Designing an antibody Fv against a DUF6522 family protein

The target is a DUF6522 family protein from Roseobacteraceae: MKLSLANGQVTVDGADLAPLLAMEPDGLRRKMRDGDVRILSETGEGDDAGRQRVTFWTKQWRVRLTCDAEGVVVKQSRARIGP

The starting binder has a heavy chain (HC) and a light chain (LC), each numbered sequentially: VH: EVQLVESGGGLIQPGGSLRLSCAASGLTVSISDMSWVRQAPGKGLEWVSVILRSGQTDYADSVKGRFTISRDNSKNTLYLQMNSLRAEDTAVYYCARSGINSTSWGQGTLVTVSS VL: DIQMTQSPSSLSASVGDRVTITCQASQDIVDYLNWYQQKPGKAPKLLIYDADNLRTGVPSRFSGSGSGTDFTFTISSLQPEDIATYYCQQSVGLIETFGQGTRLEIK

This is the structural model for those sequences.
Amino acid sequence: MKLSLANGQVTVDGADLAPLLAMEPDGLRRKMRDGDVRILSETGEGDDAGRQRVTFWTKQWRVRLTCDAEGVVVKQSRARIGP
Amino acid sequence: EVQLVESGGGLIQPGGSLRLSCAASGLTVSISDMSWVRQAPGKGLEWVSVILRSGQTDYADSVKGRFTISRDNSKNTLYLQMNSLRAEDTAVYYCARSGINSTSWGQGTLVTVSS
Amino acid sequence: DIQMTQSPSSLSASVGDRVTITCQASQDIVDYLNWYQQKPGKAPKLLIYDADNLRTGVPSRFSGSGSGTDFTFTISSLQPEDIATYYCQQSVGLIETFGQGTRLEIK
Repeated sequence: MKLSLANGQVTVDGADLAPLLAMEPDGLRRKMRDGDVRILSETGEGDDAGRQRVTFWTKQWRVRLTCDAEGVVVKQSRARIGP
Repeated sequence: EVQLVESGGGLIQPGGSLRLSCAASGLTVSISDMSWVRQAPGKGLEWVSVILRSGQTDYADSVKGRFTISRDNSKNTLYLQMNSLRAEDTAVYYCARSGINSTSWGQGTLVTVSS
Repeated sequence: DIQMTQSPSSLSASVGDRVTITCQASQDIVDYLNWYQQKPGKAPKLLIYDADNLRTGVPSRFSGSGSGTDFTFTISSLQPEDIATYYCQQSVGLIETFGQGTRLEIK
């Protein structure tokens, strides 16, 4: 998986993200539009220099993706956080 | 080098209002996820609020409806508007930015809510 | 909210002792747990991120381990400058809650 990096922004293709959040792409688009998906972006320093990390939350899931300076995902995790 | 400098603390009566500022340098507030964390005298750390790069915000239950986090990207400054202050809001307030392997903290500003 | 339970609340140990502090999350947080050190009058300082990664410049006597819900912070040989309060913090949720803290003193 490769993330899009532009102007300090990390974006994830909705078709890649939706299954990780256990939903369909159309459902994800609606939740994103309604502000029902929370997003955290982080940058790395030191040994993690050049890396970026993005976290997505819904009521049920947290998905975290870490990528290198080229946007290639180097770590991916998913945790269930609600019913 | 990242520096976060909080200001705006002071002594205020219960029911009063106060606005805290966090001036940032060495990082860009508009593309950072920024938080306020407080510590009552002799007590532990309590997360208060966060503003995400997207503009989304969240608050601890103890301050919901009374506190508002915001930012001014042109001044590279984070704010915490505190209304309807109570004695239990007495604390040192820190602003913070999280990174993958680092967290930047200011030195804190003291808010005392007392009659 | 994810609750973090830290143990013990306070601890006294001698220089050279091995010190262990534990932290338990109310739900699975994978490895997204940080450890902070706070000395009196100072802002907290990050020592360990993502359960077991030592931040650059932090002495190697500090270490962390664990995943899921149970995490351990260890000082292999306690030094006088390690007098502080230590906090765990989960970073899996938007609300990044802290443990209650462990006050470490030297005998």

Every structure and binding outcome here is a computed prediction, and nothing was measured.

1. Do HC D33T, LC G93L and LC L94F sacrifice predicted binding strength? No, it stays about the same. Neither the start nor this variant settles into a reliable position on the target, so there are no contacts to compare. The start remains the working design.

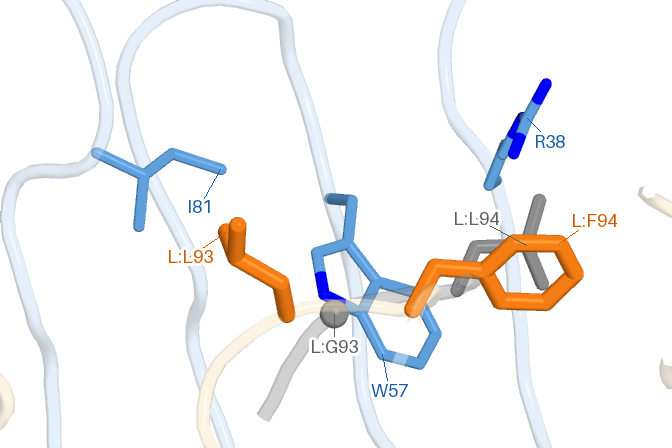
LC L94F and G93L near target R38, W57 and I81, with old side chains gray, new ones orange and target residues blue. These views use one predicted model apiece and draw its polar contacts as dashes; the text goes by what most predictions agree on, which may be fewer bonds.

2. Is modelled binding preserved in the HC G99Q variant? Preserved and greatly improved. The binder now docks convincingly. Glycine has no side chain to offer, whereas glutamine in this CDR-H3 position hydrogen-bonds to target T43. That bond, perhaps with a less flexible loop, plausibly anchors the complex. This becomes the working design.

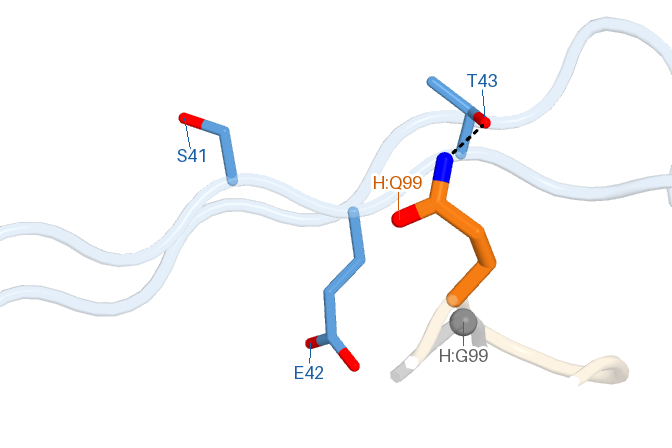
HC G99Q beside target S41, E42 and T43.

3. Are HC I100N, LC D50W and LC V92Y likely to strengthen binding? No, they probably weaken it greatly, and the docking becomes uncertain. In the working design, HC I100 nestles against target E42 to G44 and R51 to R53, LC D50 forms a salt bridge with target R53, and LC V92 rests on target R62. Losing a hydrophobic anchor or a charge pair could each explain the fall.

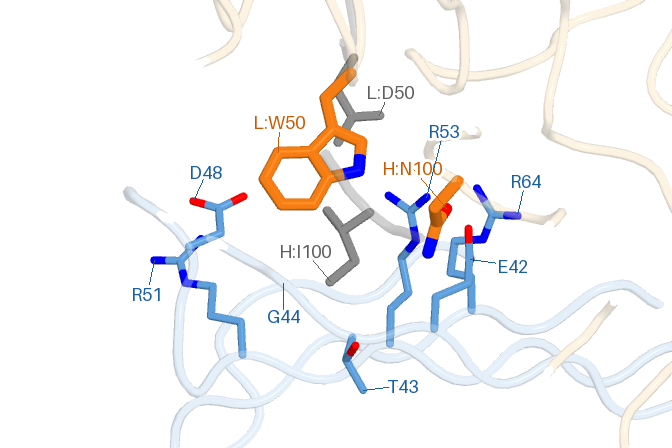
HC I100N and LC D50W laid onto the earlier pose, near target E42 to G44, R51 and R53.

4. How does the variant with HC L52W, D58Q, Q99N and S102H stack up against the working design on predicted binding? Far behind it, with no dependable placement. HC L52 lay against target R38, which HC D58 grazed, while HC Q99 and S102 hydrogen-bonded to target T43 and E45. Asparagine may be too short to reach T43, though the bulky new rings are suspects too.

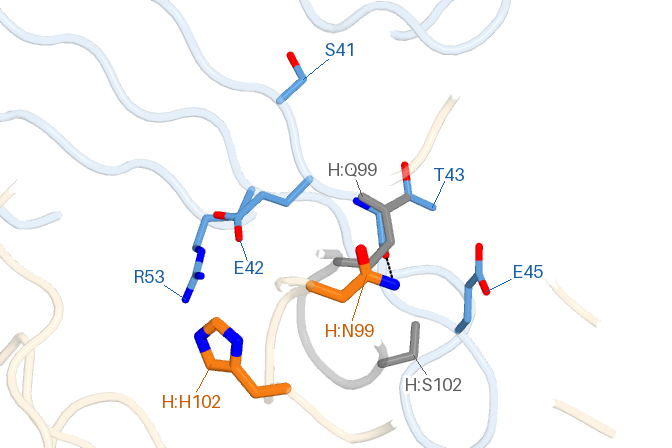
HC Q99N and S102H near target T43 and E45.

5. Is there any binding benefit from HC N101D, LC V30E and LC L94I? Yes, a predicted benefit, and all three enter the working design. HC N101 hydrogen-bonded to the backbone of target E45, while aspartate bonds along the backbone from E45 to D48. A carboxylate suits such a loop because it can accept bonds from several backbone NH groups. LC V30 only brushed target R62, but glutamate forms a salt bridge with it and bonds to target S77. LC I94 keeps leucine's contacts with target R38 and W57. HC R97 also gains a salt bridge to target E45. The credit belongs to the set.

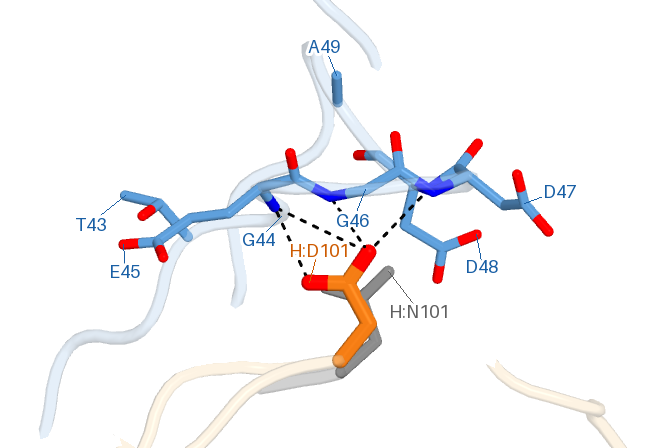
HC N101D beside target T43 to A49.

6. Do HC R53H with LC D28K, Y49F and D50S sacrifice modelled binding strength? Yes, severely, leaving no trustworthy pose. HC R53 and LC D28 made only glancing contacts. The likelier causes are LC Y49F, which removes the hydroxyl that can bond to target D48, and LC D50S, which removes the charge paired with target R53.

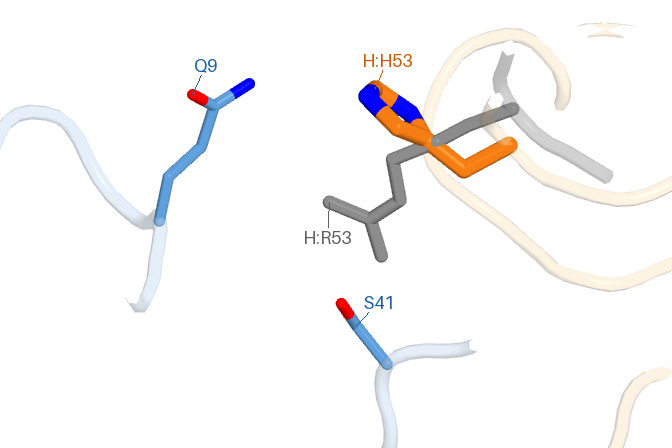
HC R53H laid onto the earlier pose, near target Q9 and S41.

7. Is predicted binding preserved with HC D33S, Q99T and D101R plus LC Y32E? No, it's reduced. HC R101 forms a salt bridge with target D48, but gives up the backbone bonds and sits near the like charge of target R51. HC S33 loses the bond to target S41's backbone, and HC T99 loses those to target T43. LC E32 trades packing on target R64 and K75 for salt bridges to R62 and R64. The new charge pairs apparently cannot repay the lost hydrogen bonds.

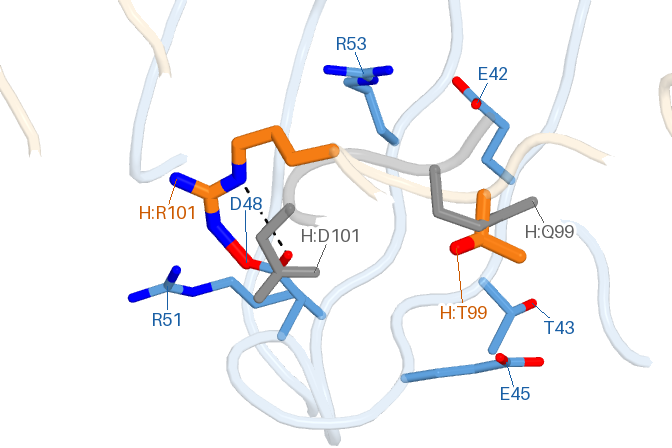
HC D101R and Q99T near target T43, E45, D48 and R51, with the old binder laid onto the new pose.

8. Are HC L52I, HC D58N and LC T56H likely to strengthen binding? No, they probably weaken it sharply, and the model cannot place the binder with confidence. HC L52 lay on target L40, HC D58 paired with target R38, and LC T56 hydrogen-bonded to target D47. Asparagine keeps aspartate's shape without its charge, so the lost salt bridge is one plausible cause.

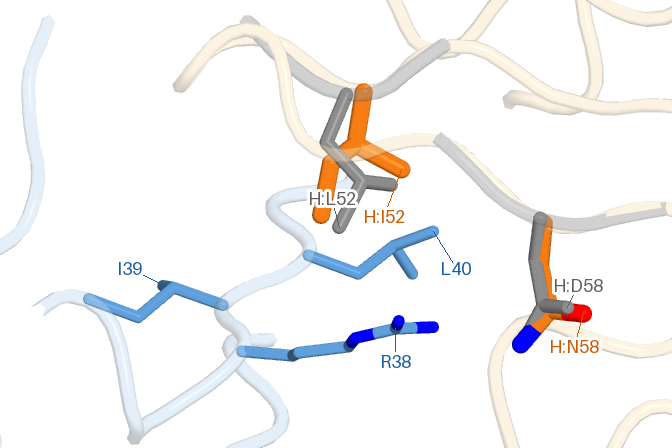
HC L52I and D58N laid onto the earlier pose, near target R38, I39 and L40.

9. How does HC D33Y compare with the working design on modelled binding? Behind it. Tyrosine still leans on target L40 but loses aspartate's hydrogen bond to the S41 backbone. HC Q99 also loses its bond to target T43's backbone. This lone replacement suggests that the position needs a compact polar group able to bond to the target's strand.

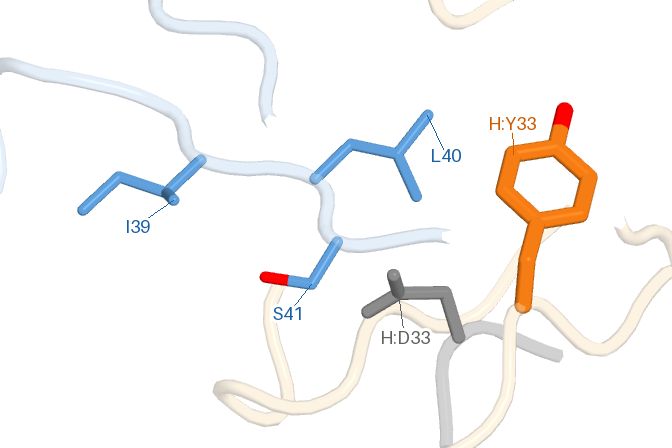
HC D33Y beside target I39, L40 and S41.

10. Any predicted binding benefit from HC L52R, Q56N and D58Y with LC Y49W? None. They are a heavy liability, and no reliable pose remains. The old residues provided packing on target L40, a bond to target G35's backbone, the salt bridge to target R38 and a bond to target D48, respectively. Adding arginine near R38 while removing its acidic partner may be especially costly.

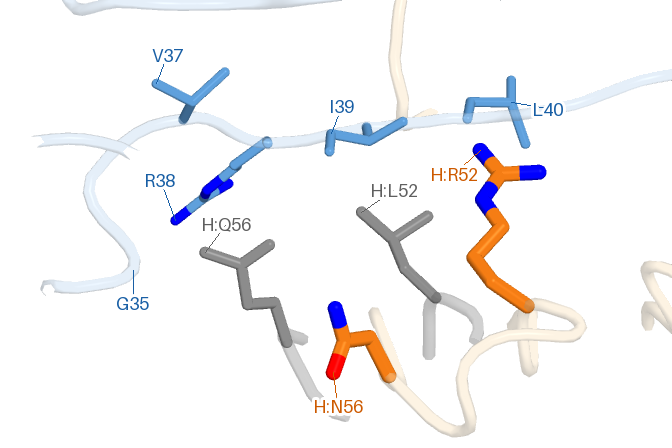
HC Q56N and L52R near target G35 and V37 to L40.

11. Do HC D33N and S54N with LC Y32S and V92F sacrifice predicted binding strength? No, strength improves, and all four join the working design. LC V92 rested on target R62 alone. Phenylalanine extends over target A79 and I81, a good hydrophobic match, while its backbone bonds to target W57 and R62. LC S32 exchanges tyrosine's packing on target R64 and K75 for a hydrogen bond to R62. HC N33 retains the contacts with target L40 and S41, suggesting that charge is dispensable there. HC N54 just reaches target I39, where serine had no steady contact. The larger packing surface is an appealing explanation, but it is not isolated.

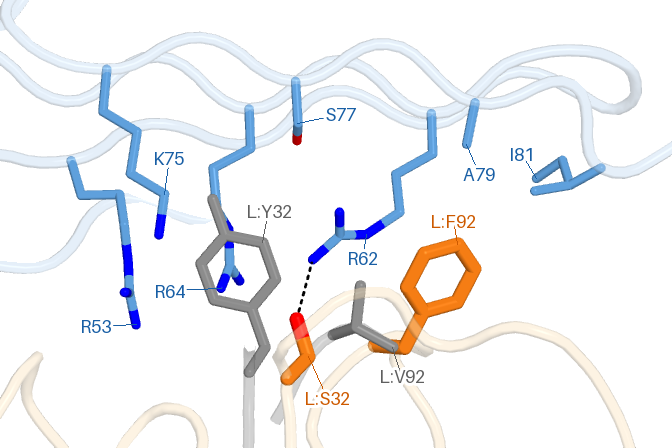
LC V92F and Y32S near target R62, R64, K75, A79 and I81.

12. Is modelled binding preserved with HC L52Q, HC I100G and LC E30Q? No, it's greatly reduced. HC G100 offers only a backbone bond to target E42, abandoning isoleucine's broad packing and its backbone bond to target T43. LC Q30 touches target R78 and A79 but loses the R62 salt bridge. HC Q52 gains bonds to target R38 and I39, yet nearby HC Q56 and T57 lose theirs to that stretch. The emptied space at HC 100 is probably a major cost.

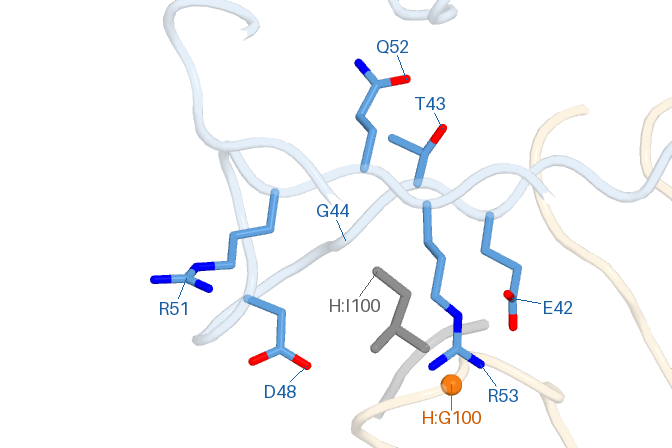
HC I100G near target E42 to G44 and R51 to R53.

13. Are HC D101N, LC E30I and LC I94L likely to strengthen binding? No, they are probably neutral, and the working design stays. HC N101 keeps the bond to target E45's backbone but drops those further along, while replacing a like-charge approach to target D48 with a hydrogen bond. LC I30 loses the salt bridge to target R62, and LC L94 keeps target W57 but not R38. Target E45 switches partners from HC R97 to LC R55. Such exchanges may offset one another, so the residues gained in round 5 do not look essential in this setting.

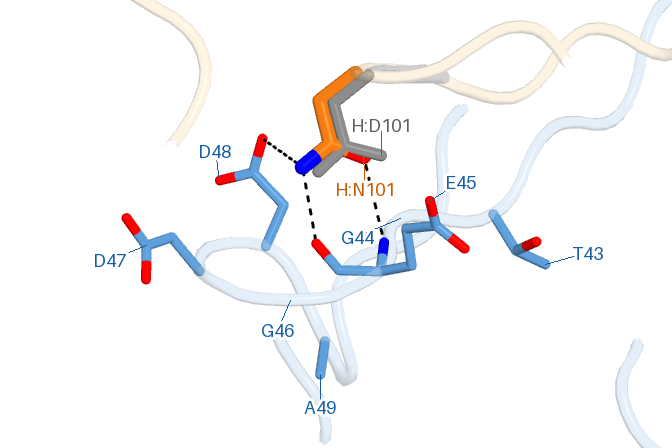
HC D101N beside target T43 to A49.

14. How does the variant with HC N54Q, HC I100R and LC Y49F stack up on predicted binding? Far behind the working design. HC R100 forms a salt bridge with target D48, but loses most of isoleucine's packing and approaches the positive target R53. LC F49 cannot hydrogen-bond to target D48, and HC D101 loses part of its hold on that loop. HC Q54's closer contact with target I39 evidently does not compensate.

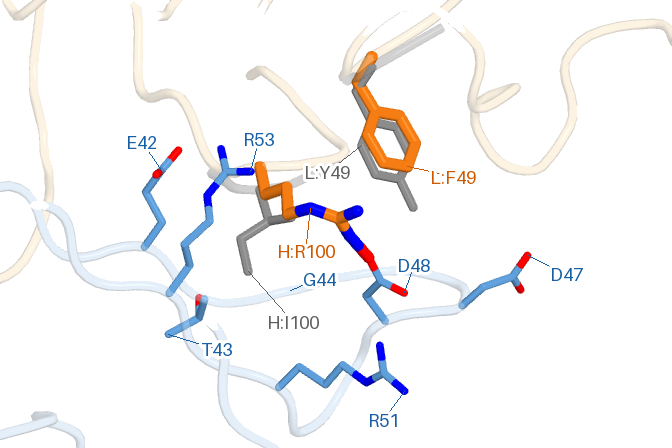
HC I100R and LC Y49F near target D47, D48, R51 and R53.

15. Any binding benefit from HC N33M, Q99L and I100W? None. They are a large predicted liability. HC M33 and L99 still lie against target L40 and E45, but their nonpolar side chains lose the bonds to target S41 and T43. HC W100 covers isoleucine's site and reaches target T66, though its backbone bond shifts from target T43 to E42. Extra hydrophobic bulk seems a poor substitute for bonds along this strand.

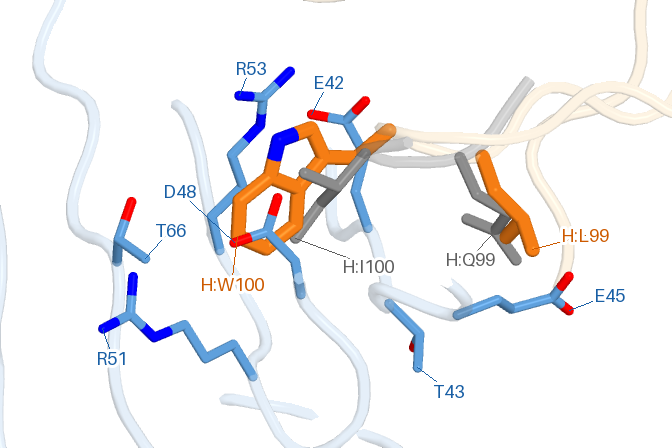
HC I100W and Q99L near target E42, T43, E45, R53 and T66.

16. Does LC S32V sacrifice modelled binding strength? No, strength is essentially preserved. Valine loses serine's hydrogen bond to target R62 and only skims R62 and R64, so that bond appears to contribute little. The replacement is not kept.

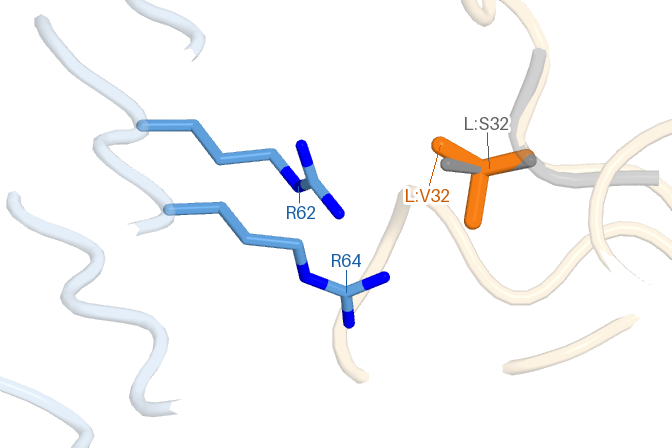
LC S32V beside target R62 and R64.

Which design comes out best? The one from round 11, predicted to bind far better than the start, in a confidently modelled complex. It carries HC D33N, S54N, G99Q and N101D, and LC V30E, Y32S, V92F and L94I.

Its sequence is: VH: EVQLVESGGGLIQPGGSLRLSCAASGLTVSISNMSWVRQAPGKGLEWVSVILRNGQTDYADSVKGRFTISRDNSKNTLYLQMNSLRAEDTAVYYCARSQIDSTSWGQGTLVTVSS VL: DIQMTQSPSSLSASVGDRVTITCQASQDIEDSLNWYQQKPGKAPKLLIYDADNLRTGVPSRFSGSGSGTDFTFTISSLQPEDIATYYCQQSFGIIETFGQGTRLEIK

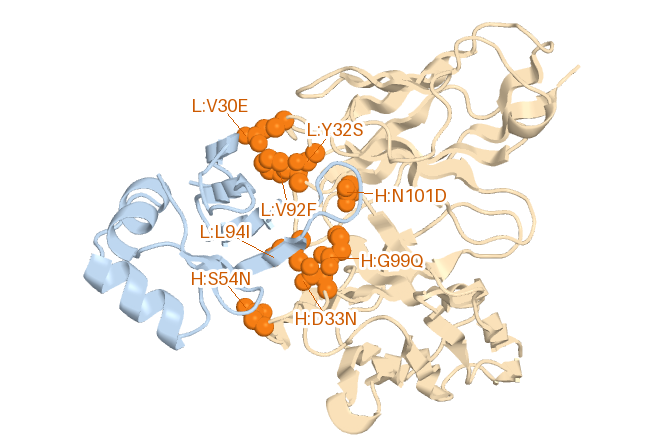
The final complex, with the target pale blue, the binder pale orange and side chains that differ from the start as orange spheres.

What does this target want from a binder? The predictions favor hydrogen bonds along its S41 to D48 stretch, from glutamine at HC 99, asparagine or aspartate at HC 33 and 101, and tyrosine at LC 49. They also favor isoleucine packed at HC 100, phenylalanine at LC 92 over target A79 and I81, and aspartates at HC 58 and LC 50 facing target R38 and R53. LC 30 and 32 appear more forgiving.

The predictions disfavor a large ring at HC 33, shorter or nonpolar side chains at HC 99, arginine at HC 100 or 101, and removing the side chain at HC 100 or the hydroxyl at LC 49. Only HC G99Q, HC D33Y and LC S32V are tried alone, so the other preferences are inferred from combined replacements.